Researcher: The target is the sporulation-specific cell division protein SsgB, from Streptomycetaceae.

Target sequence: MPVAVSRPISVTLPESPYPHTPVTGQLRFDPALPYGVGLAFPPRRPGDQDIVWWFGRDLLAEGRHTPSGEGDVRVAPGADGRILVTLGSRTDRAVISAPAETVNAFLADTFAEVPPGTESAHLDLDPGLARLLA

Starting minibinder: MKTPDEIEEELLLEIIGMGSPEEIVLSDEMLGIARREARAALRRRFAGDSPEEISRKLARLDAILDRIAERAAEKRERFLAEFERRRR

Predicted starting complex, target first:
Amino acid sequence: MPVAVSRPISVTLPESPYPHTPVTGQLRFDPALPYGVGLAFPPRRPGDQDIVWWFGRDLLAEGRHTPSGEGDVRVAPGADGRILVTLGSRTDRAVISAPAETVNAFLADTFAEVPPGTESAHLDLDPGLARLLA
Amino acid sequence: MKTPDEIEEELLLEIIGMGSPEEIVLSDEMLGIARREARAALRRRFAGDSPEEISRKLARLDAILDRIAERAAEKRERFLAEFERRRR
């Protein structure tokens, strides 16, 4: 039975006022949601909920090698062993610089749990849809 | 007080695993994947229904997903505004 994967990740925000100050986030993968990965950021205030951007695992994987994504999440290789994850529109955006080593290790763990191309076997929406649409 | 539309949205989000206590921002690409998979699952689960019944269920599912997409766009805008404020 596959297990969830999570890994802390230290990122920087190159378009921010503090482009070199590291921010600790978390990469998340749930085998029950096998197509996606989450990039979570801690809340500003203790007790608030984490904020998690949920986007495609394939998008993250492909973006390590070539600019990928046509929507509100775009992933591209950066300089010096970085991967750039851009959130939002082209004019109102956050650019996140992540270490490729951590992204690669995270993805490898997710591929071991749910190999690419096998995602549909782990997704079971039927009981919930029966409840919603009956 | 929640509207019937909001109840449907919350139930579908729970079905696709997005009803956690964490604040979740769904990307456009993930919403597209969710729609593709939910429509395929609907067709399998209700394969015995008439074509008209299946079409009505698909339309209902798409309407719920369209509302979820609108809420996701609002959450993305709020996150970006707050994300910049948190770094100041």

All structures and binding effects here are model predictions, and experiments might show otherwise.

Does the binder gain or lose affinity with E22Q, L26M and I33A?

Modeller: It is predicted to lose affinity. The binder's loop residue E22 forms a salt bridge with target R28, which neutral glutamine gives up. In helix 2, alanine is too short to reach target Y35 as I33 does. Strand position 26 only grazes the target either way. Both losses could matter, but the swaps come together, so neither can be singled out.

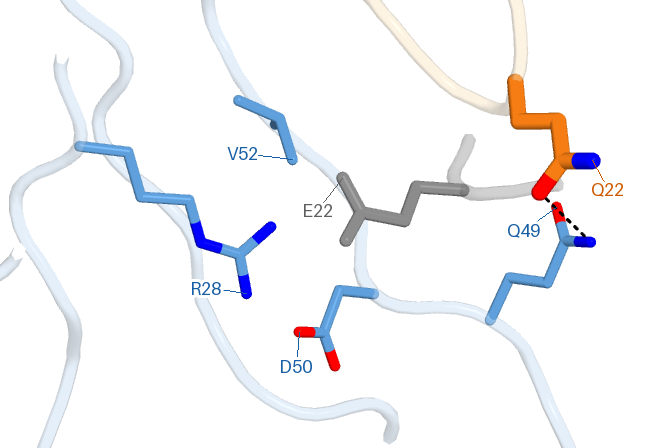
E22Q near target R28, Q49, D50 and V52, with the old side chain gray, the new one orange and target residues blue. Throughout, dashed lines are the polar contacts of just the one model drawn; only those that persist from model to model count as bonds in the text.

Researcher: What would you expect from R76M on the starting design?

Modeller: Expect roughly unchanged binding. R76, in helix 3, lies against target W53 and makes a salt bridge with D72. Methionine loses the charge pair but still touches both residues and adds target L87 and G88. The extra packing may offset the lost bridge. The starting design stays.

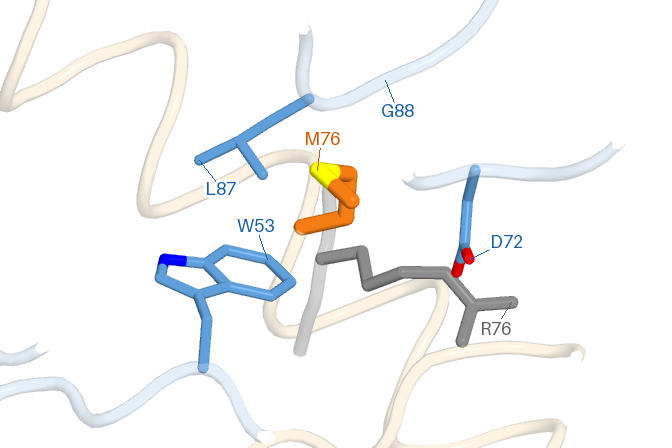
R76M with target W53, D72, L87 and G88.

Researcher: Will the target be bound less tightly after P21L, I33M and F79L?

Modeller: Yes, far less tightly, by prediction. F79, in helix 3, sits among target F41, I51, W53 and L87, whereas leucine only brushes W53. The binder's loop also loses the backbone hydrogen bond from position 21 to target Q49, while M33 still meets Y35. Removing the ring from that hydrophobic patch is a plausible cause, though it isn't isolated.

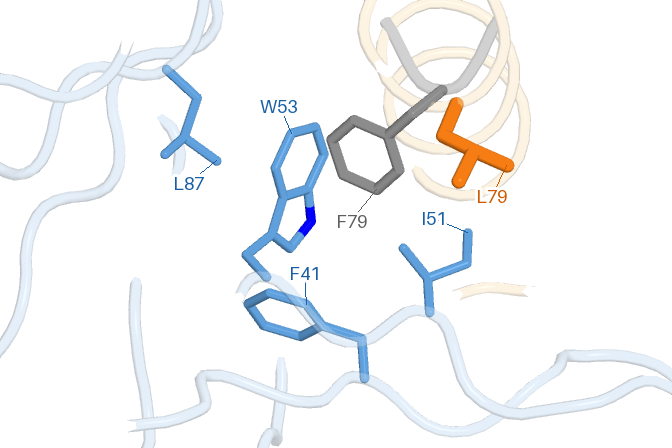
F79L with target F41, I51, W53 and L87.

Researcher: Is the binder improved by E37R, L42Q and L80V?

Modeller: It appears not; predicted binding worsens greatly. In helix 2, R37 keeps the hydrogen bond to target Y35 but loses L123, and Q42 puts a polar group against target L133. In helix 3, the shorter V80 still touches target D92 and R93 but misses L87. Each swap plausibly erodes hydrophobic packing.

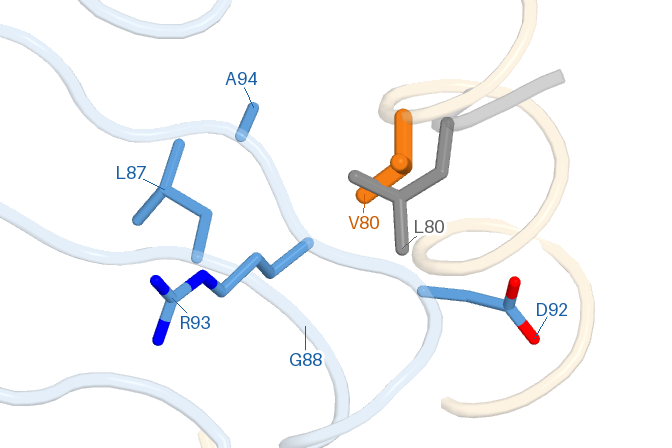
L80V with target L87, G88, D92, R93 and A94.

Researcher: How does affinity with L42V, R45Q and R87Y compare with the starting design?

Modeller: The model predicts a gain. Near the end of helix 3, R87 touches target L13 and S16, while tyrosine lies against L13 and V23, a nonpolar pair that should suit a ring. In helix 2, Q45 keeps arginine's contacts with target D126 and A130, and V42 has only a light hold on L133. The binder's R44 also gains a salt bridge with target D126. The credit can't be divided, but all three swaps carry forward in the best design so far.

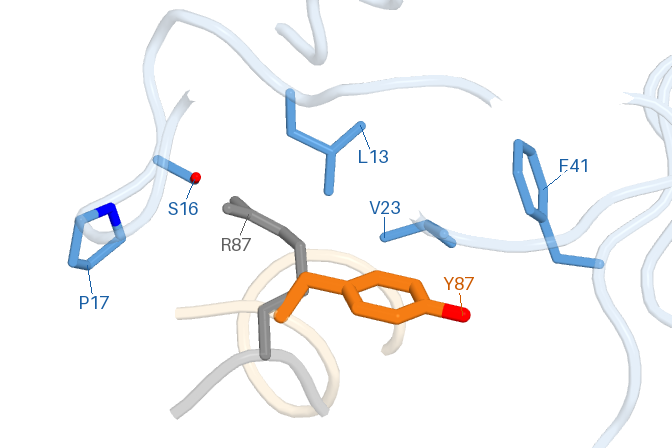
R87Y with target L13, S16, P17, V23 and F41.

Researcher: What should happen if E8L is added to that design?

Modeller: Expect about the same binding. In helix 1, E8 hardly reaches target L132, and leucine settles against it. The chemistry matches, but the binder's F46 loses some packing on the same target helix, and there is no net benefit. The swap isn't kept.

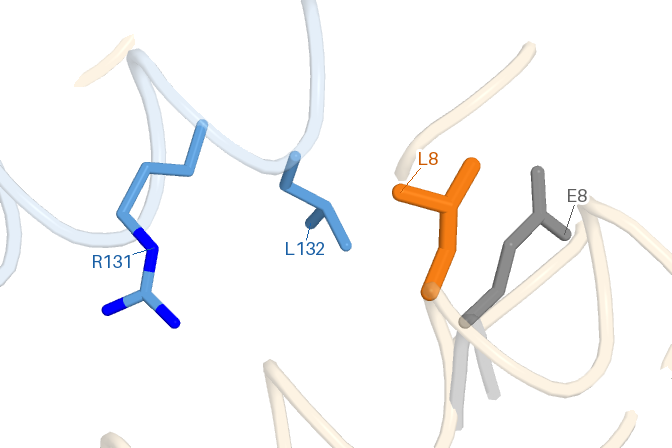
E8L with target R131 and L132.

Researcher: Does R76P loosen or tighten the hold on the target?

Modeller: It is predicted to loosen it greatly. Proline still touches target W53 but loses D72 altogether. Since methionine is tolerated here, the missing salt bridge is unlikely to be the whole explanation. Proline is short and lacks the backbone NH that a helix needs, so it probably disturbs helix 3, which carries the binder's F79 and F83.

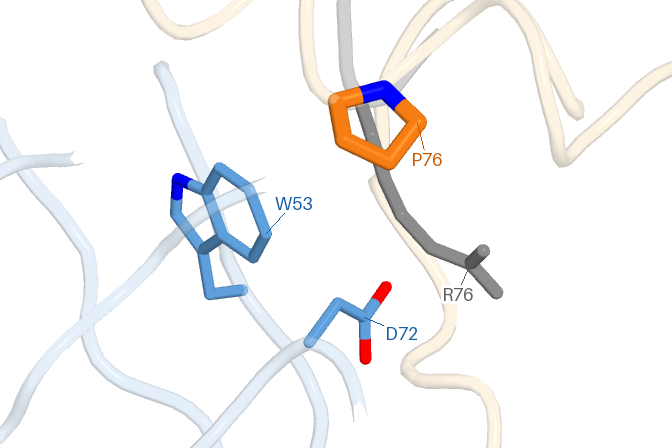
R76P with target W53 and D72.

Researcher: Do L26K, D28S and Y87K improve the binder?

Modeller: It appears not; predicted binding is far worse. In the best design so far, strand residue L26 rests on target W54, the backbone of D28 in helix 2 hydrogen-bonds to target D72, and Y87 covers target L13 and V23. Both lysines bring charge to nonpolar contacts, which may be costly. The variant has no reliable placement on the target, so its own contacts can't be read.

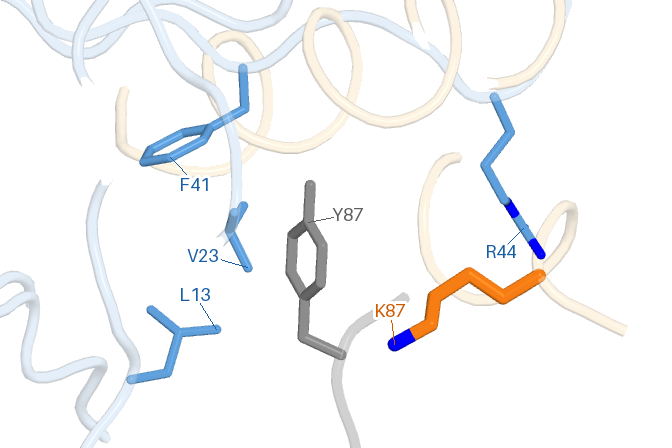
Y87K with target L13, V23, F41 and R44, the variant laid onto the earlier design's pose.

Researcher: Does M30L gain or lose affinity against the best design so far?

Modeller: It gains affinity in the prediction. M30, early in helix 2, contacts target Y35, G36, W54, F55 and G56, and leucine keeps all but G56. Farther away, the binder's F79 gains target V52, F83 gains I51 and Y87 gains F41. A less flexible, branched side chain may seat better in this aromatic patch and help helix 3 settle. With L30 carried forward, this becomes the best design so far.

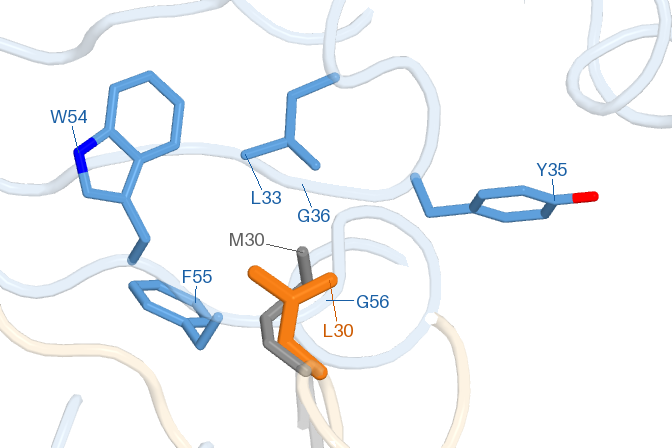
M30L with target L33, Y35, G36, W54, F55 and G56.

Researcher: What would you expect from F46Y?

Modeller: Expect little change in binding. F46, in helix 2, presses on target L129, A130 and L133, while tyrosine only skims them. Its hydroxyl has little to gain among nonpolar side chains, but a new hydrogen bond from the binder's Q45 to the backbone of target D126 may compensate. F46 stays.

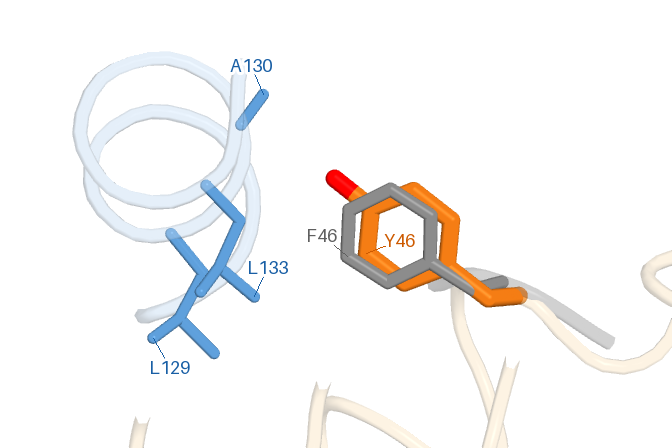
F46Y with target L129, A130 and L133.

Researcher: Will the target be bound less tightly after I24V?

Modeller: No, about equally tightly, according to the model. Both side chains rest on target W54 from the binder's strand. Valine is also branched and suits a strand, so the extra carbon seems dispensable. With nothing gained, I24 is retained.

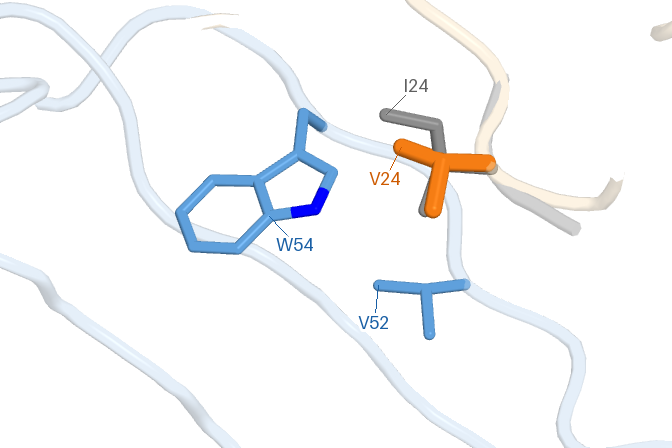
I24V with target V52 and W54.

Researcher: Is the binder improved by E8D, L61W and F79Y?

Modeller: It appears not; the prediction is much worse. D8 remains marginal, and W61, in helix 3, makes fuller contact with target L129 and reaches L132. But Y79 only grazes target I51, whereas phenylalanine contacts F41, I51, V52, W53 and L87. The patch may have no room for a hydroxyl. Leucine also loses this packing, though both replacements come with other swaps.

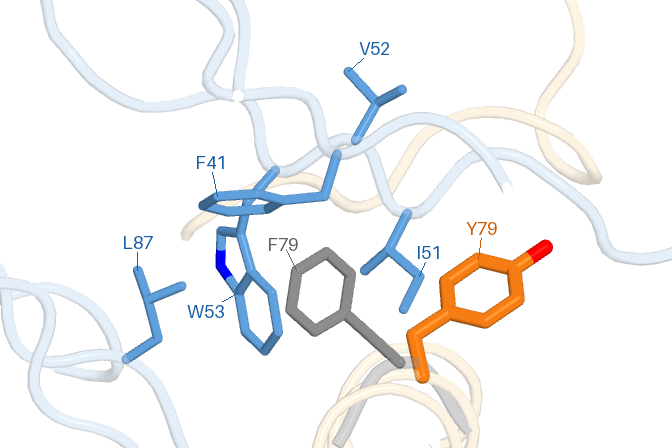
F79Y with target F41, I51, V52, W53 and L87.

Researcher: What happens to affinity with E8D, G17A and L61E?

Modeller: Predicted affinity falls sharply. The binder's E8 lightly touches target L132, loop residue G17 touches A32 and L33, and L61 touches L129 and L133. None of the replacements holds a steady contact. The binder shifts, and its L12 and I15 lose packing on the target's last helix. Glutamate beside those leucines, or alanine restricting the loop, could be responsible, but such faint original contacts don't settle it.

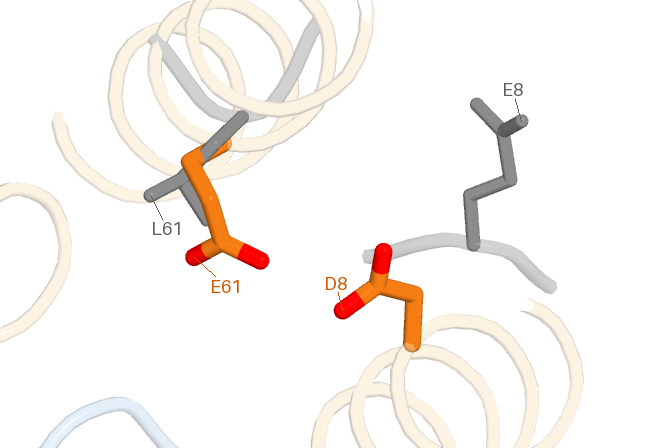
E8D and L61E, with the old binder laid onto the new pose and no target residue close enough to be drawn.

Researcher: What would you expect with L26M, R36K and R86W?

Modeller: Weaker binding is likely, the model says. R86, in helix 3, hydrogen-bonds to the backbone of target F41, P42 and Q49 and forms a salt bridge with D48. Tryptophan lies against target P42, P43, R44 and I51 but replaces none of those polar bonds. M26 loosens the contact with target W54, and K36, in helix 2, loses a faint one with Y35. The arginine's network looks like the largest loss, though it isn't separated from the others.

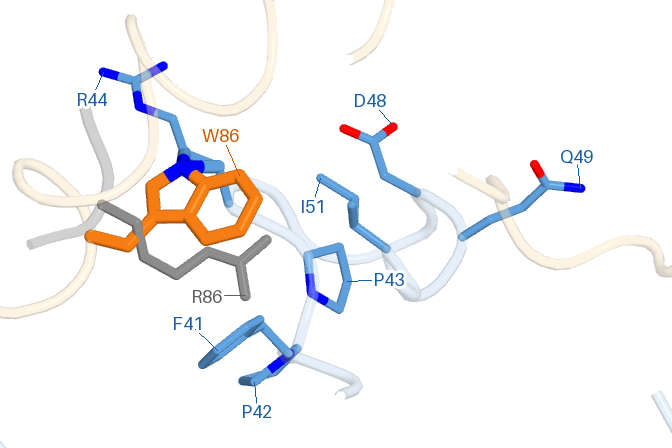
R86W with target F41, P42, P43, R44, D48, Q49 and I51.

Researcher: Will E82H make binding tighter or looser?

Modeller: Looser, by prediction. E82, in helix 3, touches target I51 and sits near the like-charged D48. Histidine removes that apparent repulsion but contacts target R44 instead, and the binder's F79 and F83 lose V52 and I51 respectively. Glutamate may help position this stretch of helix despite its charge.

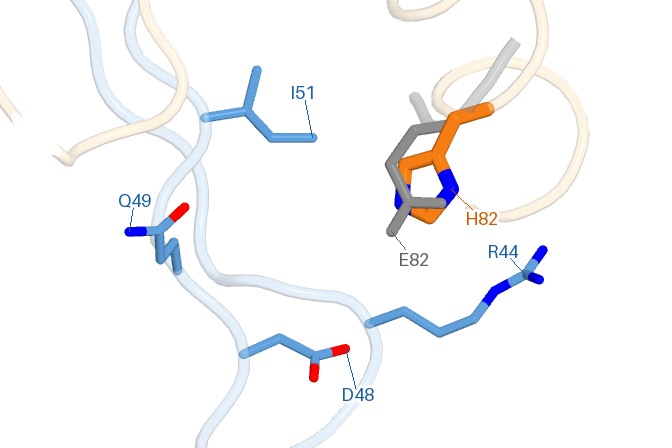
E82H with target R44, D48, Q49 and I51.

Researcher: Do E29D, I33A and Q45R improve the binder?

Modeller: Apparently not; modelled binding worsens. All three lie in helix 2. D29 keeps the hydrogen bond to the backbone of target G56 and the contact with L59, but brings its charge near target D72. A33 again loses target Y35, and R45 keeps D126 but not A130. Both designs with I33A fare worse, which suggests that its packing matters without proving it.

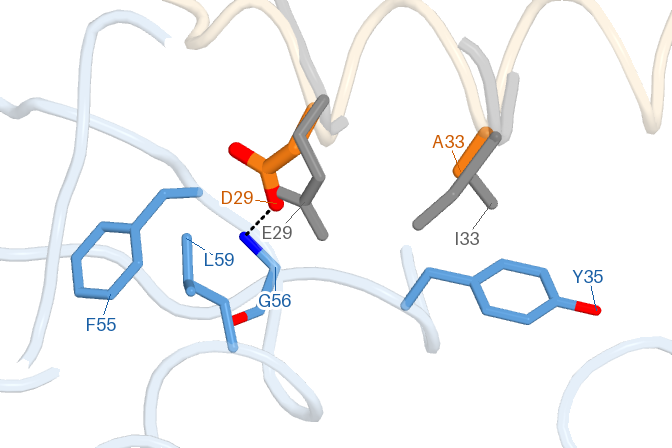
E29D and I33A with target Y35, F55, G56 and L59.

Researcher: Does R60V gain or lose affinity?

Modeller: Neither; predicted affinity is conserved. R60, in helix 3, hydrogen-bonds to the backbone of target L132 and lies against L133. Valine keeps only the packing, so that bond seems to add little. The swap isn't adopted.

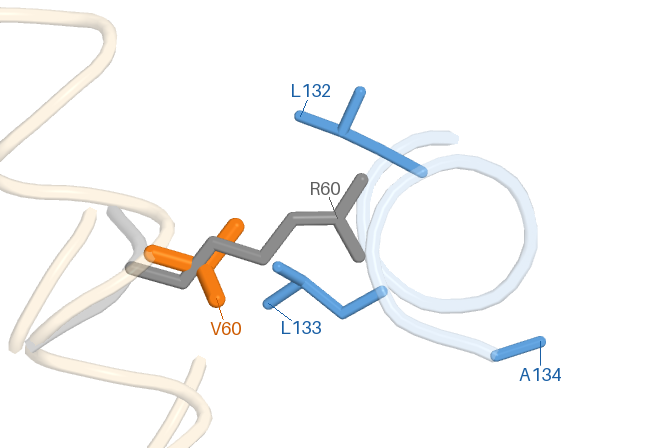
R60V with target L132, L133 and A134.

Researcher: Which design is best overall, and what does this target want from a binder?

Modeller: The best carries L30, V42, Q45 and Y87. It is predicted to bind better than the start, with a confidently modelled interface.

Final sequence: MKTPDEIEEELLLEIIGMGSPEEIVLSDELLGIARREARAAVRRQFAGDSPEEISRKLARLDAILDRIAERAAEKRERFLAEFERRYR

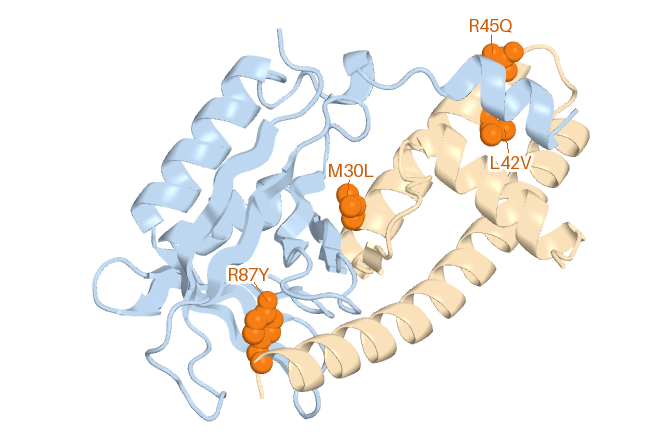
The whole final complex, with the target pale blue, the binder pale orange and side chains that differ from the start as orange spheres.

Modeller: The predictions favor a binder strand that pairs, through the backbones of V25 and S27, with target V52 and W54. Beside it, they favor leucine at binder position 30 and probably enough bulk at 33 to reach target Y35. Helix 3 does best with rings at 79, 83 and 87 over the hydrophobic surface around target F41, with phenylalanine apparently preferred at 79. E82 is worth keeping, as probably is R86 for its bonds to the target's loop. Nonpolar binder residues such as L11, L12, I15 and F46 cover the target's last helix, around L132 and L133.

There is latitude for leucine at binder position 8, valine at 24 or 60, tyrosine at 46 and methionine at 76, each taken singly. The predictions argue against proline at 76 and histidine at 82. Less certainly, because those swaps come in groups, they discourage shortening 33 or 80, replacing F79, and putting charge at 26 or 61.